Substitutions in a minibinder against MsrB

The target was peptide methionine sulfoxide reductase MsrB.

Target sequence: MTEKNKVIKSDDEWRNQLTPEQFKVTREKATEAPFSGKYYHNKDAGSYHCICCDAELFESDHKYDSGSGWPSFWQAASASIVDESTDVSHGMTRTEILCHQCGAHLGHVFPDGPKPTGLRYCVNSVSLDFKPKDKSTDSKA

Starting binder: DAERARIRALLKEAAAELRAVPEGDEEAAERVMKKYYKRLIDEFGYDYAELRPPPFEGVKKDGRYEIAVNLQ

The two are predicted to dock like this:
């Protein structure tokens, strides 16, 4: 990564841009209820972007059905686009994942994922904006 | 401690019920996990909006559903 595309905004600027739920999850680290997110069952081809700054965070090729209640990916879209932070809350030690570009809270990563990485990026749908890979030119074009 | 022992008992119940779900029956697995996630809220005060994640989650491995444990 030869150039950083950091996005820095005030909380008020983010509130003007985001719905209350999006702000609460991405800026205040809330978690969406399990099985409630619009992308949990999404199997369409495409890419998942940060709802805050539009950075590409995950790709559909890496999405898998974890059964957990949250969208799950076994790999990020690129090596440096997702930051990690140690979270020691509630008597547990977990690894929080954040958008590298704007610091949006995404969820957590766990070591119980499938091959080839063994990782499960457990991500809130509210943190993501899905962009279909040519859905509009699919079978009807 | 005592809370951890109660949570471990709950995850044993969840694991047994998930193991009984037929391979590929995603709807049944989801119903089971919704029940146990609700019990975590009701019995142990978990609150997902306050970033208090479940101490265990249902996961699919090799076509079967099982419990992944986050509790130390």
């Amino acid at each position: 990564m030869t150039e950083k595309n950091k996005v820095i905004k005030s909380d008020d600027e983010w509130r003007n841009q985001l719905t209350p739920e999006q702000f609460k999850v991405t800026r205040e680290k809330a978690t969406e209820a399990p099985f409630s997110g619009k992308y949990y069952h999404n199997k369409d081809a495409g890419s998942y972007h940060c709802i805050c700054c539009d950075a590409e965070l995950f790709e559909s090729d890496h999405k898998y059905d974890s059964g957990s209640g949250w969208p799950s990916f076994w790999q990020a879209a690129s090596a440096s686009i997702v930051d990690e932070s140690t979270d020691v809350s509630h008597g547990m030690t977990r690894t929080e994942i954040l958008c590298h570009q704007c610091g949006a809270h995404l969820g957590h990563v766990f070591p119980d994922g499938p091959k080839p990485t063994g990782l499960r990026y457990c991500v809130n749908s509210v943190s993501l904006d899905f962009k279909p890979k040519d859905k509009s030119t699919d079978s009807k074009a | 401690d005592a809370e951890r022992a109660r949570i471990r008992a709950l995850l044993k119940e969840a694991a047994a019920e998930l193991r009984a779900v037929p391979e590929g029956d995603e709807e049944a697995a989801e119903r089971v996990m919704k029940k146990y996630y609700k019990r975590l809220i009701d019995e142990f005060g978990y609150d997902y909006a306050e970033l208090r994640p479940p101490p265990f989650e249902g996961v699919k491995k090799d076509g079967r559903y099982e419990i992944a444990v986050n509790l130390q």

Every structure and every effect on binding described here is a computational prediction, not a measurement.

Mutant 1. R52S+G58K seemed to hurt predicted binding. In the starting binder, Arg52 in helix 3 lay against target His90, and Gly58 in strand 1 made a backbone hydrogen bond with target Ser68. The mutant had no reliable pose. A lysine may have crowded that close backbone pairing, but the two substitutions could not be judged separately, and we kept the starting design.

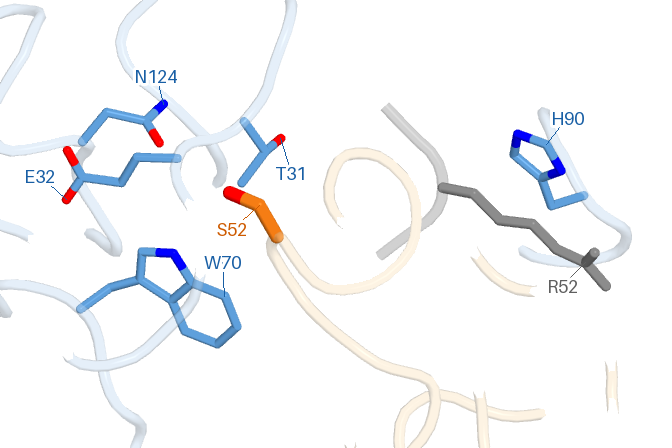
R52S, laid onto the earlier pose near target Thr31, Trp70 and His90, with the old side chain gray, the new one orange and target residues blue. The close-ups each come from a single predicted structure, whose polar contacts are dashed; the text goes by what most predictions agree on, which may be fewer bonds.

Mutant 2. Grafting M33S+V59Q onto the running best loosened its modelled grip. Met33 in helix 2 had rested on target Phe35, while Val59 in strand 1 only grazed target Ser66, Asp112 and Arg120. The model could not place this mutant with confidence. Serine may have been too short to cover the phenyl ring, or the strand may have missed its branched valine.

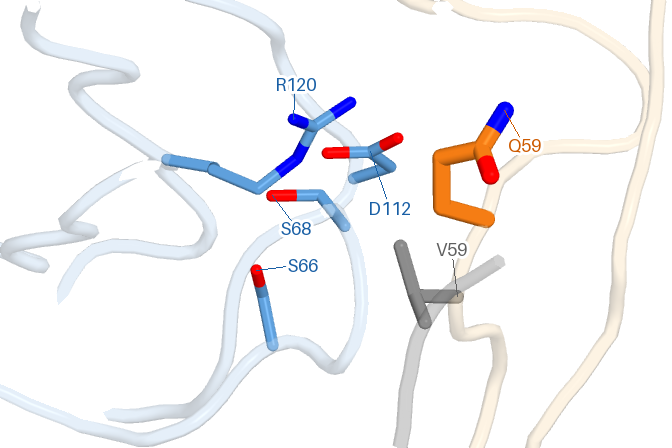
V59Q with target Ser66, Ser68, Asp112 and Arg120.

Mutant 3. Per the model, A49Q+E57W probably left recognition of the target intact. Position 49 in helix 3 moved from target Lys24 to Ala30. Loop position 57 gave up a salt bridge with target Arg120, and its new indole settled against target Phe110. Aromatic contact may have compensated for the lost charge pair, but the running best stayed as it was.

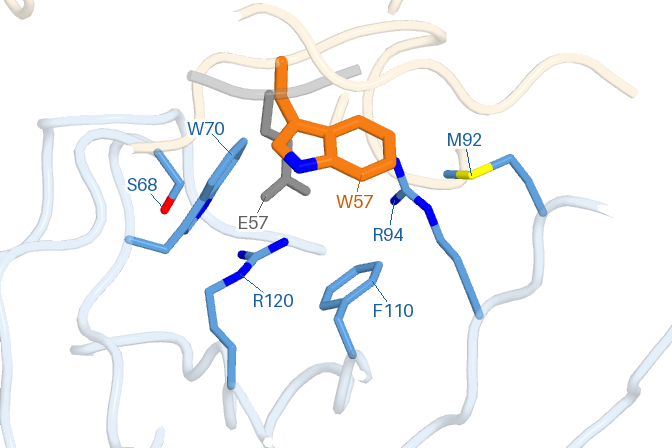
E57W with target Trp70, Phe110 and Arg120.

Mutant 4. Under R52N, predicted affinity held steady. Where the arginine had touched target His90, Asn52 met target Thr31 and hydrogen-bonded to Asn124 and, through its backbone, to His108. Meanwhile, binder Tyr48 lost its backbone bond to target Thr31. The arginine thus looked dispensable, although we did not keep the asparagine.

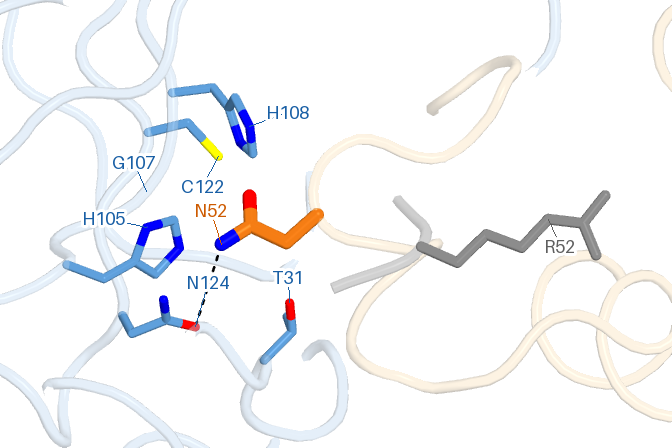
R52N, with the old binder laid onto the new pose, near target Thr31, His108 and Asn124.

Mutant 5. G58L+K61E, both in strand 1, appeared to weaken binding in the prediction. Lys61 had no lasting contact with the target, whereas Gly58 paired with the backbone of target Ser68. No dependable pose emerged. This was a second setback involving a large side chain at position 58, which suggested that the pairing needed glycine's small size, although neither replacement was tested alone.

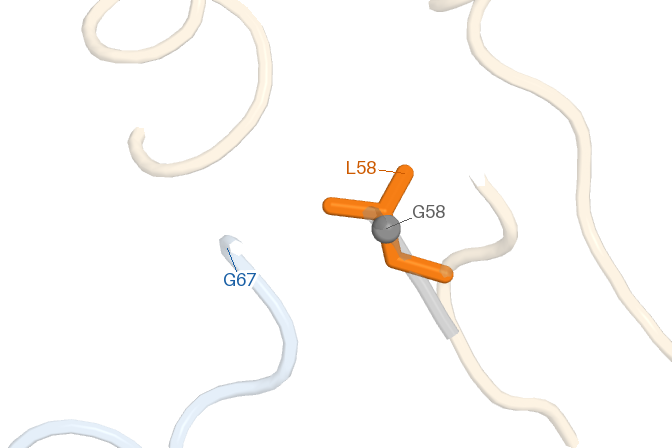
G58L beside target Gly67.

Mutant 6. Adding R52S+P53S to the running best improved its computed grip. The pose shifted, and Ser52 left target His90 to lie against Trp70, with a backbone hydrogen bond to Arg120. Loop residue Pro53 had leaned on target Met92 and Arg94; Ser53 instead hydrogen-bonded to Arg94 and touched Phe110. The backbone of binder Ala49 also reached target Arg94. Two small polar residues plausibly let this segment nestle against the target's aromatic rings. We carried both forward, and the tolerance of Ser52 here cast further suspicion on G58K in mutant 1.

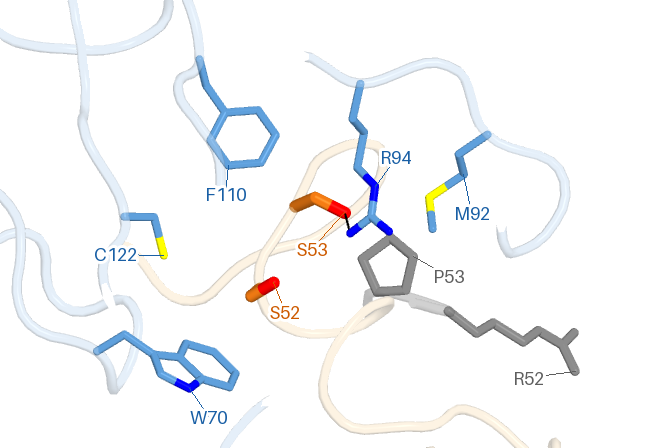
R52S+P53S, with the old binder laid onto the new pose, near target Trp70, Arg94 and Phe110.

Mutant 7. According to the model, S52K+Y65W probably impaired recognition. Lys52 touched target Thr31, giving up the serine's contacts with Trp70 and Arg120. In binder strand 2, Tyr65 had contacted target Phe35 and Gly67, but tryptophan found no stable partner. Binder Lys60 also lost its salt bridge to target Asp65. Either larger side chain might have disturbed the fit, and we kept neither.

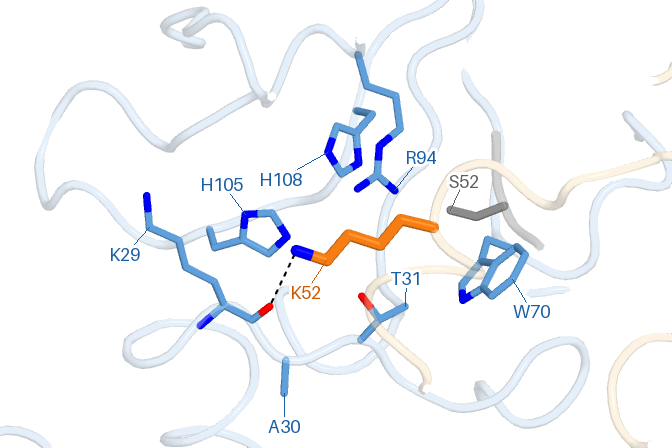
S52K with target Thr31, Trp70 and His108.

Mutant 8. With P55A+E57D in the loop, expected affinity was about the same. Pro55 had only brushed target Met92, and alanine made no persistent contact. Asp57 touched target Ser68 and, like the glutamate, bridged to Arg120 while sitting near the negative Asp112. Shortening the acid apparently left that mix of attraction and repulsion in place. The running best did not change.

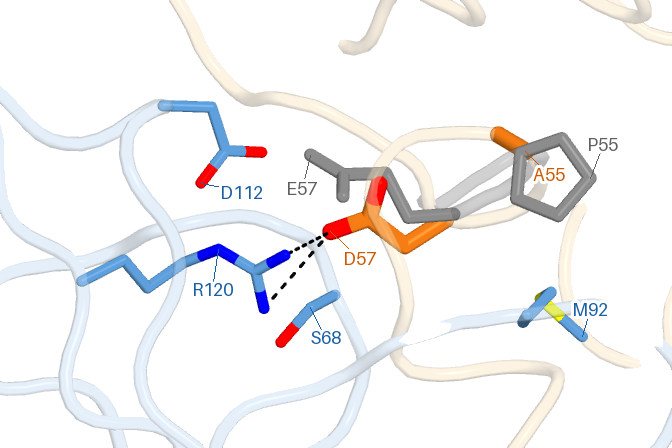
P55A+E57D with target Ser68, Met92, Asp112 and Arg120.

Mutant 9. E30W+K34M seemed to hurt predicted binding badly. Both original residues lay in helix 2 against target Phe35, and Glu30 also hydrogen-bonded to target His41. The mutant could not be positioned reliably. Tryptophan may have been too bulky or a poor partner for the histidine, and the pair also removed two charges that could have stabilized the helix. We dropped both.

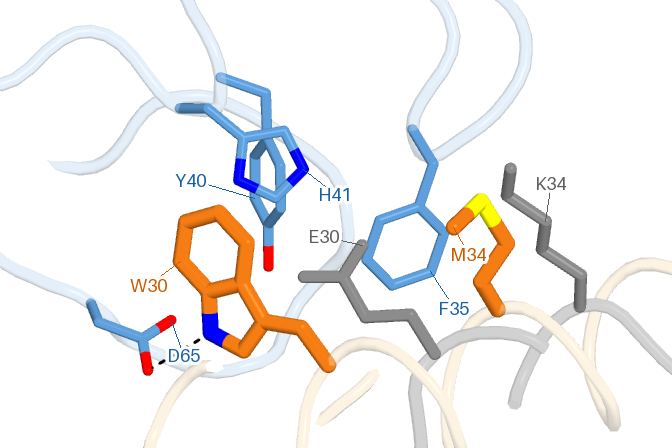
E30W+K34M with target Phe35, Tyr40, His41 and Asp65.

Mutant 10. Introducing K60E tightened the modelled grip of the running best. Lys60 in strand 1 had formed a salt bridge with target Asp65 and a backbone bond with Ser66, whereas Glu60 held no regular contact. Binder Arg64 now touched target Asp65, and binder Glu57 lost both its bridge to target Arg120 and its proximity to Asp112. These contacts did not readily explain the gain, but the mutant became the running best.

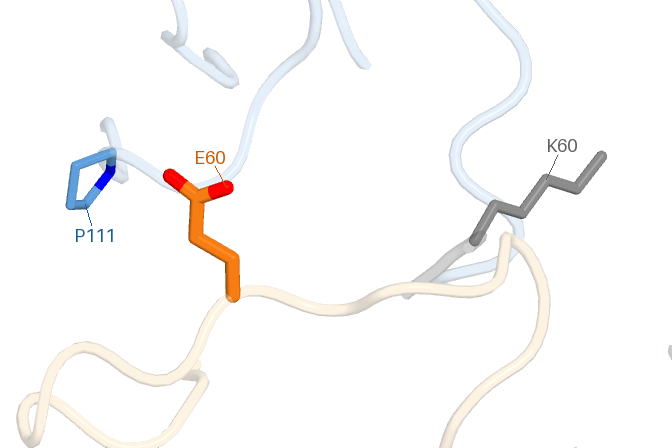
K60E, with the old binder laid onto the new pose, near target Pro111.

Mutant 11. The model indicated that Y46F+E60K probably enhanced recognition. Loop position 46 had no consistent target contact with either ring. The pose shifted, and the restored Lys60 regained its bonds to target Asp65 and Ser66, while binder Tyr37 gained contact with target Trp70. We kept both substitutions. This design differed from mutant 6 only by Y46F, so the two successive gains hinted that removing the hydroxyl helped indirectly, perhaps through the binder's own packing.

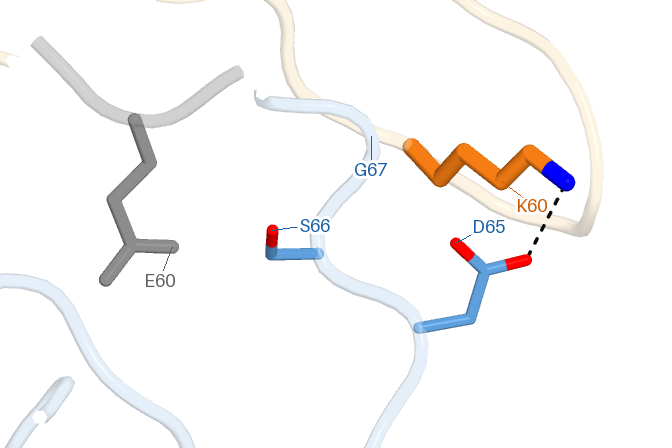
E60K, with the old binder laid onto the new pose, near target Asp65, Ser66 and Gly67.

Mutant 12. Under Y37R+A49M, computed affinity fell sharply. Tyr37 in helix 2 had fitted against target Pro34, Phe35, Ser68 and Trp70, and hydrogen-bonded to the Ser68 backbone. Ala49 had only skimmed target Thr31, Arg94 and His108. No trustworthy pose remained. A flexible, charged arginine was plausibly a poor replacement for a ring in this largely nonpolar patch, although methionine may also have crowded the interface.

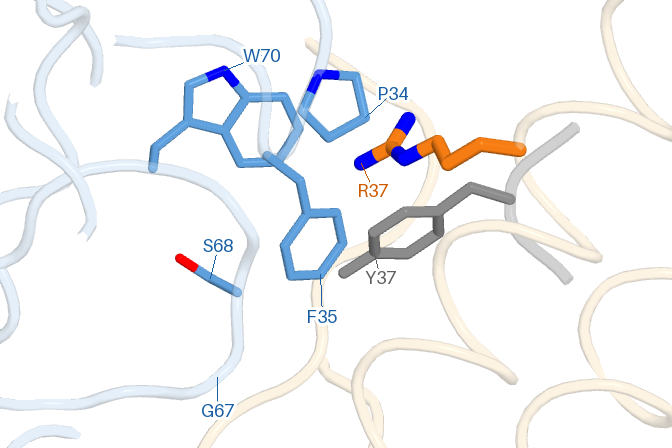
Y37R with target Pro34, Phe35, Ser68 and Trp70.

Mutant 13. E57Q+V69I appeared to help binding in the model. Gln57 still lay against target Ser68 and Arg120. It lost the salt bridge, but its amide hydrogen-bonded to target Asp112, which had faced a like charge before. Loop position 69 had no sustained target contact either way. Turning repulsion into a hydrogen bond was the likelier explanation, though untested alone, and we carried both substitutions forward.

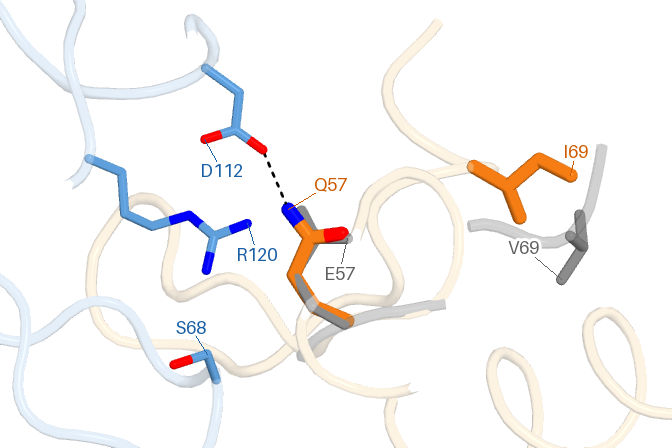
E57Q+V69I with target Ser68, Asp112 and Arg120.

Mutant 14. Grafting A68P onto the running best left its predicted grip unchanged. Neither alanine nor proline at this binder loop position engaged the target. The loop seemingly tolerated a stiffer backbone without benefiting from it, and we retained alanine.

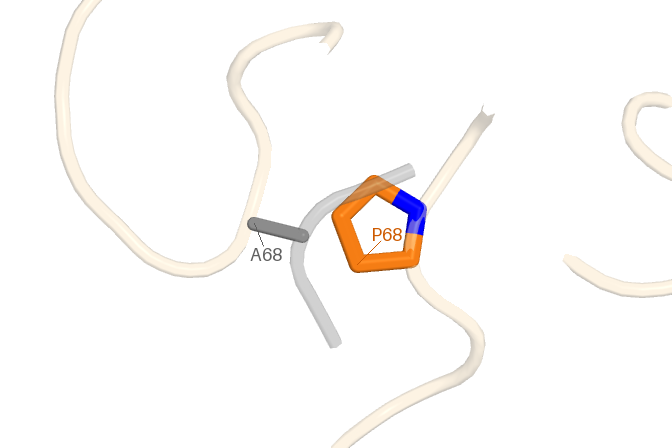
A68P, with no target residue close enough to be drawn.

Mutant 15. Per the model, M33E probably improved recognition. Like the methionine, Glu33 rested on target Phe35, presumably through its methylene groups, while binder Tyr65 lost contact with target Phe35 and Gly67. No new interaction accounted for the improvement. Glutamate may have covered the ring adequately while suiting a partly exposed helix face. It joined the running best.

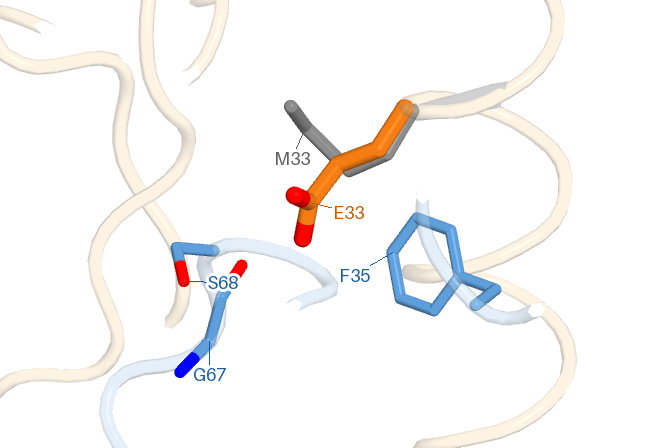
M33E with target Phe35, Gly67 and Ser68.

Mutant 16. With A49P+P54D, predicted affinity dropped steeply. The backbone of Ala49 had hydrogen-bonded to target Arg94, and loop residue Pro54 had sat against target Phe110. The model found no convincing pose. Proline could have distorted helix 3, and aspartate would have brought a charge against a nonpolar ring. We kept neither.

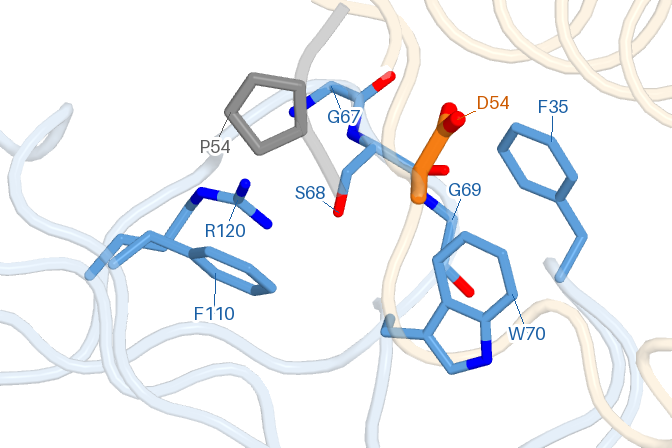
P54D, laid onto the earlier pose, near target Trp70, Phe110 and Arg120.

The best design overall was mutant 15, which carried M33E+Y46F+R52S+P53S+E57Q+V69I. Its predicted binding was far better than that of the starting binder, and its interface was modelled with confidence.

Final binder: DAERARIRALLKEAAAELRAVPEGDEEAAERVEKKYYKRLIDEFGFDYAELSSPPFQGVKKDGRYEIAINLQ

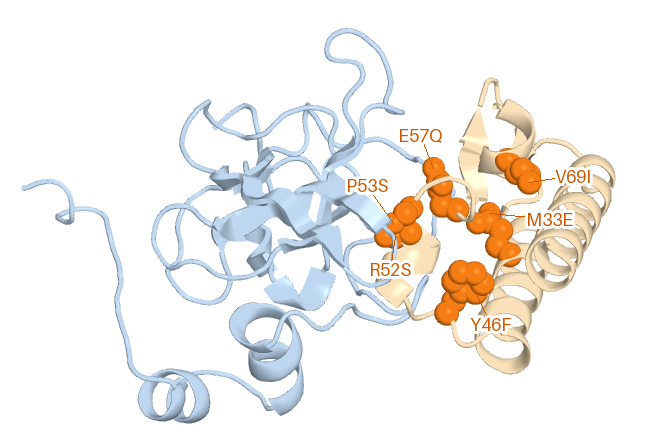
The final complex, with the target pale blue, the binder pale orange and side chains that differ from the start as orange spheres.

So what did this target want? The predictions favored aromatic rings at binder positions 37 and 48, with Tyr37 against target Pro34, Phe35 and Trp70, and Tyr48 along target Thr31 to Pro34. Around target Phe35 they favored the long, charged binder side chains Glu30, Glu33 and Lys34, with Glu26 and Glu30 hydrogen-bonding to target His41. Against target Arg94, Trp70 and Phe110, they favored compact binder residues: Ala49, Ser52, Ser53 and Pro54.

Between target Asp112 and Arg120, the preferred design placed a neutral amide, Gln57. Binder Gly58 and Lys60 then paired with the backbone of target Ser68 and Ser66. Lys60 also bridged to target Asp65, although that bridge was not essential.

The predictions argued against bulk at binder position 58, loss of the ring at 37, hydrophobic replacements at 30 and 34, and proline at 49 together with an acid at 54. Each of those warnings came from a double mutant, so the blame on any single residue remained an inference.